# Reading an antibody interface on a bacterial Mop domain

The target is a bacterial Mop domain-containing protein: MSHLPVSARNQLRGIVEDIRTEGLLAQVRLRVGNELITAVVTREAVEELGLAKGQPAIALIKSTEVLLARDGS

The starting design is an antibody Fv with heavy (HC) and light (LC) variable domains: VH: QVQLVESGPALVKPTQTLTLTCSFSGFGYGLMYMRISWIRQPPGKALEWLALIDWSDNKFYSSSLKTRLTISKDTSKSQVVLTMTNMDPVDTATYYCARLMNLIDDGSLVPYLWGRGTLVTVSS VL: QPVLTQPPSASGTPGQRVTISCSGSSSNIGALSVSWYQQVPGTAPKLLIYGNNRRRSGVPDRFSGSKSATSASLAISGLQSEDEADYYCAAGDSSLPGVTVFGGGTKLTVL

The predicted pose of the binder on its target:
Amino acid sequence: MSHLPVSARNQLRGIVEDIRTEGLLAQVRLRVGNELITAVVTREAVEELGLAKGQPAIALIKSTEVLLARDGS
Amino acid sequence: QVQLVESGPALVKPTQTLTLTCSFSGFGYGLMYMRISWIRQPPGKALEWLALIDWSDNKFYSSSLKTRLTISKDTSKSQVVLTMTNMDPVDTATYYCARLMNLIDDGSLVPYLWGRGTLVTVSS
Amino acid sequence: QPVLTQPPSASGTPGQRVTISCSGSSSNIGALSVSWYQQVPGTAPKLLIYGNNRRRSGVPDRFSGSKSATSASLAISGLQSEDEADYYCAAGDSSLPGVTVFGGGTKLTVL
Repeated sequence: MSHLPVSARNQLRGIVEDIRTEGLLAQVRLRVGNELITAVVTREAVEELGLAKGQPAIALIKSTEVLLARDGS
Repeated sequence: QVQLVESGPALVKPTQTLTLTCSFSGFGYGLMYMRISWIRQPPGKALEWLALIDWSDNKFYSSSLKTRLTISKDTSKSQVVLTMTNMDPVDTATYYCARLMNLIDDGSLVPYLWGRGTLVTVSS
Repeated sequence: QPVLTQPPSASGTPGQRVTISCSGSSSNIGALSVSWYQQVPGTAPKLLIYGNNRRRSGVPDRFSGSKSATSASLAISGLQSEDEADYYCAAGDSSLPGVTVFGGGTKLTVL
């Protein structure tokens, strides 16, 4: 199943490329095709999800949180 | 939001085989990424680790009980199954399943979400 | 399978600070991080501390943990009557993949 039963309409599947921690927070970089998505979540949430470099994950983004800009090219 | 529930309680006779299931409820689509351990506790005694199954179906067993234990996973039913052969009255205990987290710093595996436990009594 | 060593009992009065020790070896506490569990009789264990000194979400800051070499300690400051429970330390073991090594447990009495 490719769609999760949650309210977020943007569900982007990728591979964890990097995890960096500071204090209570973790930065997770998720490779989705040719793009890199950065998420900042709690360190504990990363550990509960069992995320590590090379493992699959899904970025969930509410449509209201997506911003658009014109390409400057 | 994920809950773990052990099957049982159970009454078994010496030499019989115990089969326990750990069922996951809630948003269960994450079972392939879960690490699950079984841990038991005889009445009034300490916790004892039994087995672990990880997300890629690697299995680990207590060295003293290894020949008696089998752990398996059925992701289609959101269940983990523990089988323990040749039960003896000393195996009377509350049996727990627990979900583990994986620590970033050192890879430690930590039971953080426990089922309610199920009493298994082995009659003498 | 190895067992971590804890005192079988501990006690204190309300408002005091108590500590519970946990002793292991170079392959468990010396190599991997320590966690601590509270168990009220008749209930499942509850994770308090993991990663040696990190509190689980929702655990009061009067609970703290520390580790030195092959020993660890749980401290409870401002002791309250509801802290009366059994406490277990735990760690993995670098020589035994997948294991969780538990301590023998400490029964804490609030006087």

Every structure and outcome here is a computer prediction, untested by experiment. Numbering runs sequentially along each chain rather than following an antibody scheme. Binder residues carry HC or LC, and residues with neither label belong to the target.

The Fv sits against a charged target helix bearing Arg43, Glu44, Glu47 and Glu48. CDR-H3 wraps around Glu47 and Glu48, with HC Ile104 reaching Thr21 and Val46 and HC Asp105 pairing with Arg43. In CDR-L2, LC Arg54 forms a salt bridge with Glu47, and LC Arg56 with Glu44 and Glu48. To one side, HC Tyr29, HC Tyr33 and HC Trp55 rest on Leu4, Pro56 and Gln55, respectively.

Each mutant is built on, and compared with, the best design so far, called the reference.

## 1. HC Tyr112 to Ala

Changing HC Tyr112 to Ala in CDR-H3 leaves the prediction about level. The ring lay against Glu48, which the methyl group hardly reaches. HC Arg99 and LC Tyr50 lose their hydrogen bonds to the target, while HC Tyr33 and HC Arg35 gain bonds to Gln55 and the Gly50 backbone. These shifts may offset one another. The reference stays.

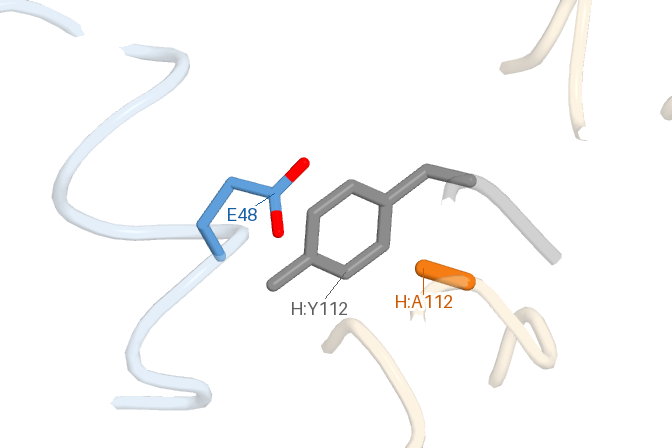
HC Tyr112 to Ala near Glu48, with the old side chain gray, the new one orange and target residues blue. Throughout, dashed lines are the polar contacts of just the one model drawn; the text counts only contacts that most of the models share.

## 2. HC Tyr112 to Val

With HC Tyr112 changed to Val, the mutant comes out far behind in the prediction and is dropped. No reliable binding pose emerges. Losing the ring's contact with Glu48 cannot be the whole reason, since alanine was tolerated. Valine branches at its beta carbon, right beside the backbone, which may disturb the base of the loop.

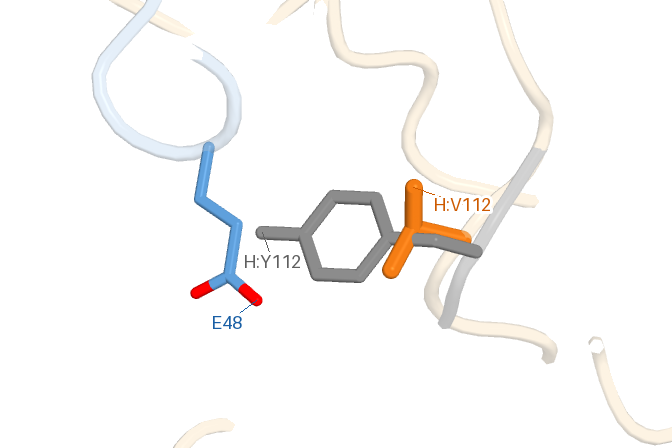
HC Tyr112 to Val near Glu48, overlaid on the earlier pose.

## 3. HC Trp55 to His

Mutating HC Trp55 to His in CDR-H2 puts the design ahead in the prediction. Tryptophan lay against Gln55, whereas histidine only grazes it, so the contacts do not explain the gain. A smaller, more polar ring may simply suit a glutamine neighbor. This mutant becomes the reference.

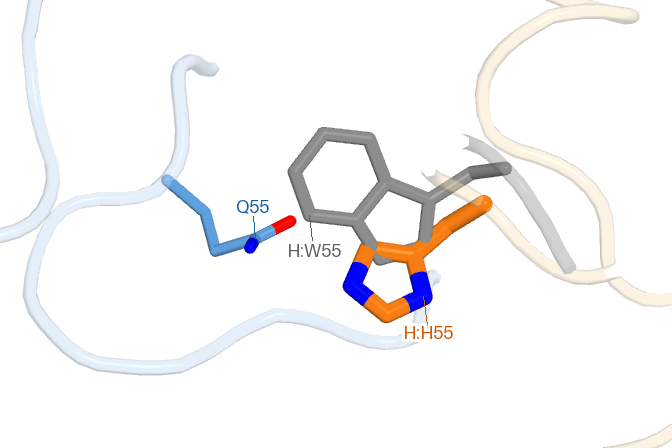
HC Trp55 to His beside Gln55.

## 4. LC Arg54 to Val and LC Ser57 to Thr

Together, LC Arg54 to Val and LC Ser57 to Thr fall far behind, and the model cannot place the Fv with confidence. The arginine paired with Glu47 and lay against Arg43 despite their shared charge, while the serine hydrogen-bonded to Glu44. Threonine keeps a hydroxyl but valine cannot form a salt bridge, making LC Arg54 the likelier loss. Neither mutation is kept.

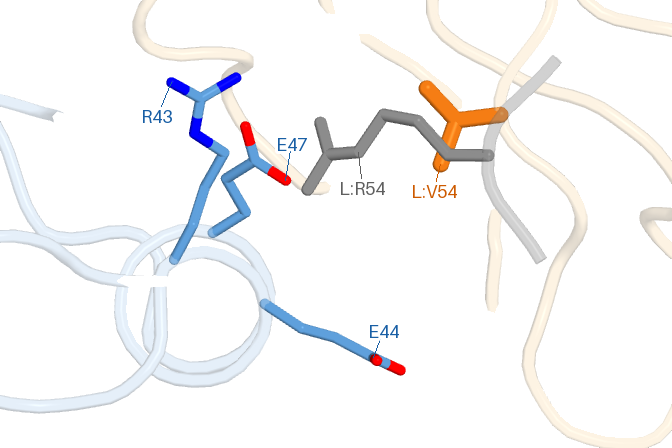
LC Arg54 to Val with Arg43, Glu44 and Glu47.

## 5. HC Met101 to Gln and LC Arg54 to Leu

The pairing of HC Met101 to Gln with LC Arg54 to Leu also comes out far behind, without a dependable pose. Methionine lay across Glu47 and Glu48, and glutamine makes that CDR-H3 surface more polar. Leucine again removes the positive charge facing Glu47. Either could be responsible, and the reference stands.

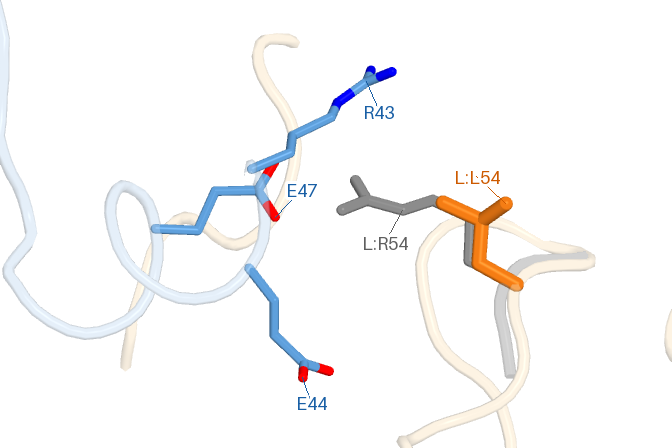
LC Arg54 to Leu, overlaid on the earlier pose with Arg43, Glu44 and Glu47.

## 6. HC Gly30 to Ser and LC Arg54 to Lys

Combining HC Gly30 to Ser with LC Arg54 to Lys leaves the mutant behind in the prediction. The CDR-H1 position has no lasting target contact either way. Lysine remains near the like charge of Arg43 but loses both the packing there and the salt bridge to Glu47. This suggests that arginine's reach and flat guanidinium group matter as well as its charge, though the serine could contribute. Both are discarded.

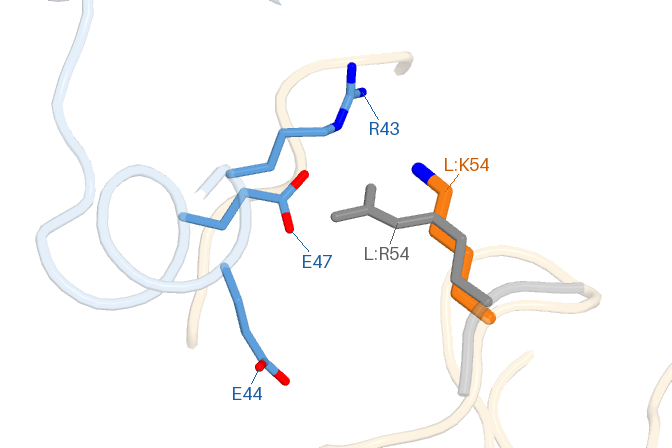
LC Arg54 to Lys among Arg43, Glu44 and Glu47.

## 7. HC Leu103 to Ile and LC Tyr50 to Glu

HC Leu103 to Ile plus LC Tyr50 to Glu lands far behind and yields no convincing pose. The CDR-H3 leucine rested on Glu47, and the framework tyrosine touched and hydrogen-bonded to Glu44. A glutamate facing this acidic patch would plausibly be repelled, although the isoleucine's share cannot be separated. The reference is unchanged.

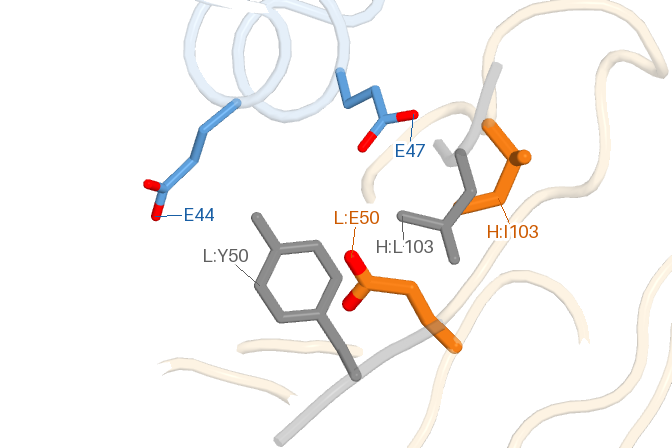
LC Tyr50 to Glu and HC Leu103 to Ile with Glu44 and Glu47.

## 8. HC Asn102 to Leu and LC Tyr50 to Ile

The mutant carrying HC Asn102 to Leu and LC Tyr50 to Ile comes out ahead. In CDR-H3, leucine keeps the backbone-to-backbone hydrogen bond with Glu47 and adds packing on Gly50, whose lack of a side chain leaves room for a nonpolar group. HC Arg35 also gains a bond to the Gly50 backbone.

The isoleucine only brushes Glu44 and Glu47, and the hydrogen bonds to Glu44 from LC Tyr50 and LC Ser57 disappear, so those seem dispensable. Neither mutation can take sole credit, and both enter the reference.

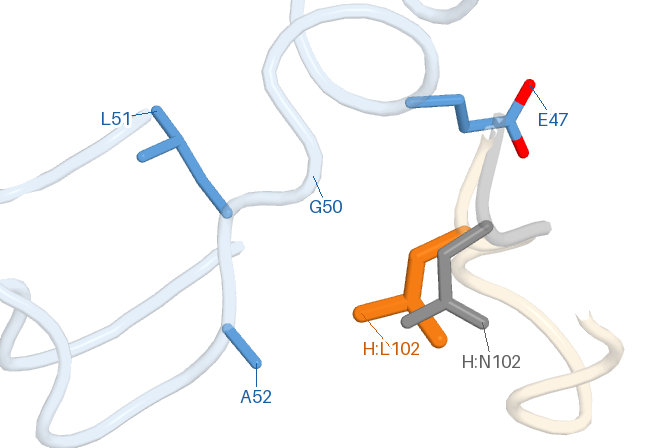
HC Asn102 to Leu with Glu47, Gly50, Leu51 and Ala52.

## 9. HC Leu102 to Ile

Switching HC Leu102 to Ile sets the design behind in the prediction. The backbone bond to Glu47 and the packing on Gly50 both persist, so the contacts offer no explanation. Branching nearer the backbone may fit this loop less comfortably. Leucine stays.

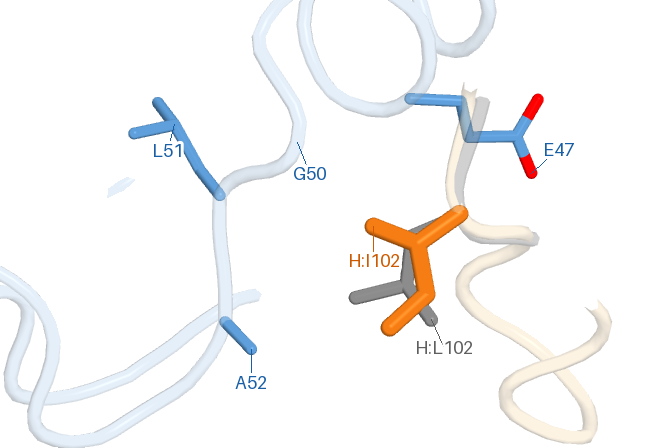
HC Leu102 to Ile with Glu47, Gly50, Leu51 and Ala52.

## 10. HC Tyr112 to Ile

HC Tyr112 to Ile comes out far behind and is not kept. Where tyrosine lay on Glu48, there is now no trustworthy pose to inspect. Isoleucine shares valine's beta branch and the tolerated alanine lacks it, which strengthens the inference that shape near the backbone matters here.

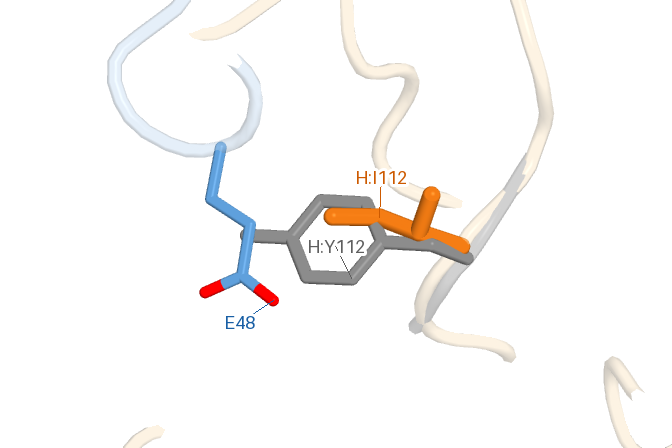
HC Tyr112 to Ile near Glu48, overlaid on the earlier pose.

## 11. HC Tyr29 to Arg and HC Leu103 to Phe

With HC Tyr29 to Arg and HC Leu103 to Phe, the prediction falls behind the reference. The CDR-H1 tyrosine covered Leu4 and Pro5, but arginine merely skims Met1 and Ser2. Phenylalanine, though larger than leucine, makes less contact with Glu47. LC Ser57 regains its bond to Glu44, apparently too little to offset the lost packing. Both mutations are dropped.

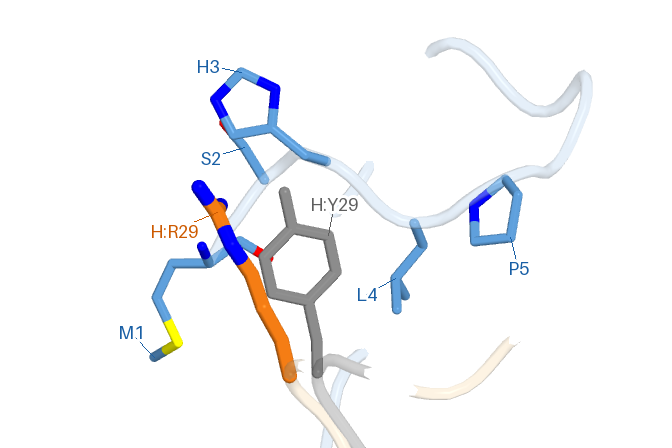
HC Tyr29 to Arg beside target residues Met1 through Pro5.

## 12. HC Tyr29 to Pro and HC Arg35 to His

Two CDR-H1 mutations, HC Tyr29 to Pro and HC Arg35 to His, put the mutant far behind, with its placement uncertain. Proline removes the ring that covered Leu4 and Pro5 and constrains the backbone. Histidine is probably too short to reach the Gly50 backbone as arginine did. Their effects cannot be untangled, and the reference holds.

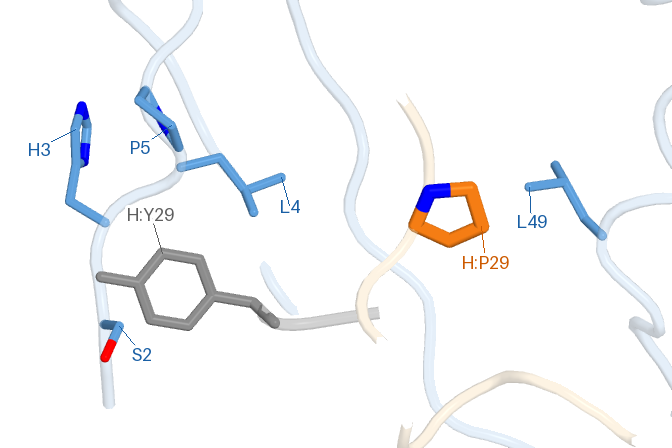
HC Tyr29 to Pro, overlaid on the earlier pose with Ser2 through Pro5 and Leu49.

## 13. HC Tyr112 to Phe and LC Gly92 to Asn

Making HC Tyr112 to Phe alongside LC Gly92 to Asn brings the design out ahead. Phenylalanine keeps the packing on Glu48 without the hydroxyl and, like tyrosine, has no beta branch. The CDR-L3 position has no persistent target contact before or after. The contacts therefore do not reveal the source of the gain, and both mutations join the reference.

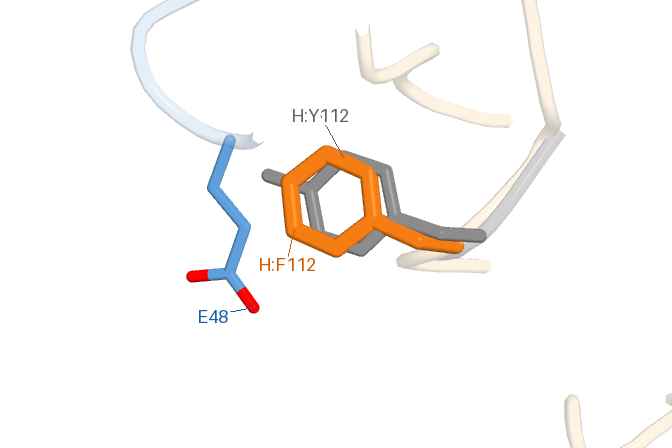
HC Tyr112 to Phe beside Glu48.

## 14. HC Arg99 to Ile and HC Asp105 to Tyr

In CDR-H3, HC Arg99 to Ile with HC Asp105 to Tyr finishes far behind, and no credible pose is found. Isoleucine's side chain cannot replace arginine's hydrogen bond to the Glu48 backbone, and tyrosine lacks the charge that paired with Arg43. Either loss, or both, may account for the result. The reference is retained.

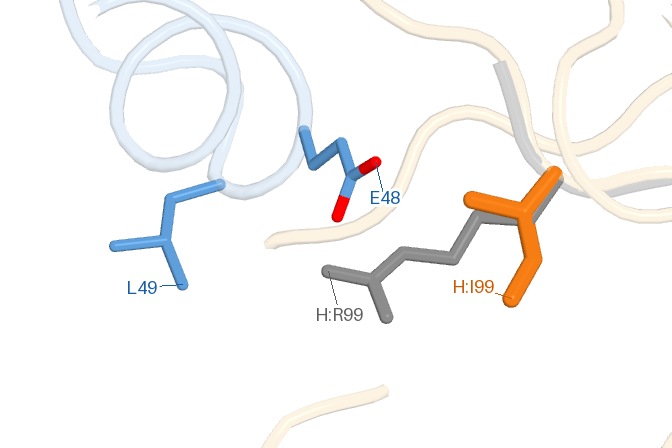
HC Arg99 to Ile, overlaid on the earlier pose with Glu48 and Leu49.

## 15. HC Arg35 to Phe and HC Asp105 to Gln

The prediction places HC Arg35 to Phe with HC Asp105 to Gln far behind, again without a settled pose. The phenyl ring cannot donate a hydrogen bond to Gly50, and neutral glutamine cannot form the salt bridge with Arg43. Both positions have now featured in two large setbacks, though never alone. Neither mutation is adopted.

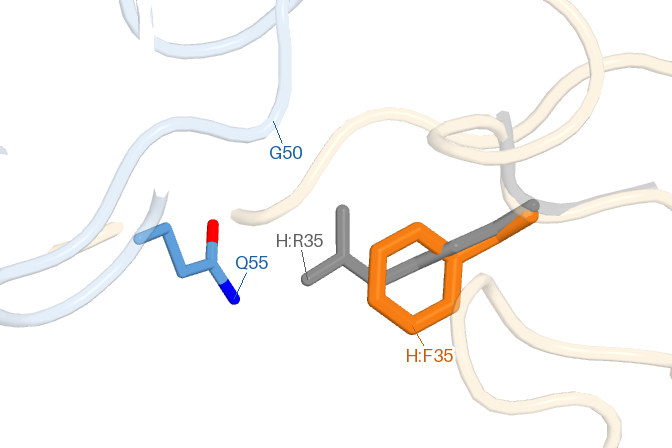
HC Arg35 to Phe, overlaid on the earlier pose with Gly50 and Gln55.

## The resulting design

The best design overall is mutant 13: VH: QVQLVESGPALVKPTQTLTLTCSFSGFGYGLMYMRISWIRQPPGKALEWLALIDHSDNKFYSSSLKTRLTISKDTSKSQVVLTMTNMDPVDTATYYCARLMLLIDDGSLVPFLWGRGTLVTVSS VL: QPVLTQPPSASGTPGQRVTISCSGSSSNIGALSVSWYQQVPGTAPKLLIIGNNRRRSGVPDRFSGSKSATSASLAISGLQSEDEADYYCAANDSSLPGVTVFGGGTKLTVL

It carries HC Trp55 to His, HC Asn102 to Leu, HC Tyr112 to Phe, LC Tyr50 to Ile and LC Gly92 to Asn. It comes out far ahead of the start in the prediction, with moderate confidence in the modelled interface. In this model, HC His55 hydrogen-bonds to Gln55, and HC Phe27 rests on Pro5 and Val6.

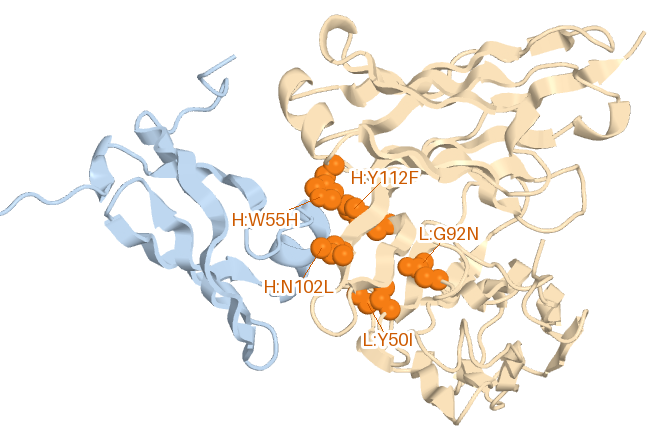
The final complex, with the target pale blue, the binder pale orange and the side chains that differ from the start as orange spheres.

## What this target wants

The predictions favor complementary charges along the target helix: LC Arg54 for Glu47, LC Arg56 for Glu44 and Glu48, and HC Asp105 for Arg43. They also favor long hydrogen-bond donors, HC Arg99 and HC Arg35, reaching the backbone at Glu48 and Gly50. Support for these residues comes from contacts and paired mutations, and LC Arg56 was never varied.

Around them, the preferred CDR-H3 offers nonpolar packing from HC Met101, HC Leu102, HC Ile104 and HC Phe112, with backbone hydrogen bonds to Glu47. At the edge, histidine is favored over tryptophan opposite Gln55, and CDR-H1 keeps its aromatic rings for the target's N-terminal segment and Pro56.

The clearest things to avoid are beta-branched residues at HC position 112 and isoleucine in place of HC Leu102. With less certainty, the predictions also disfavor an acid at LC position 50, replacing LC Arg54 even with lysine, and giving up the polar anchors of HC Arg35, HC Arg99 and HC Asp105.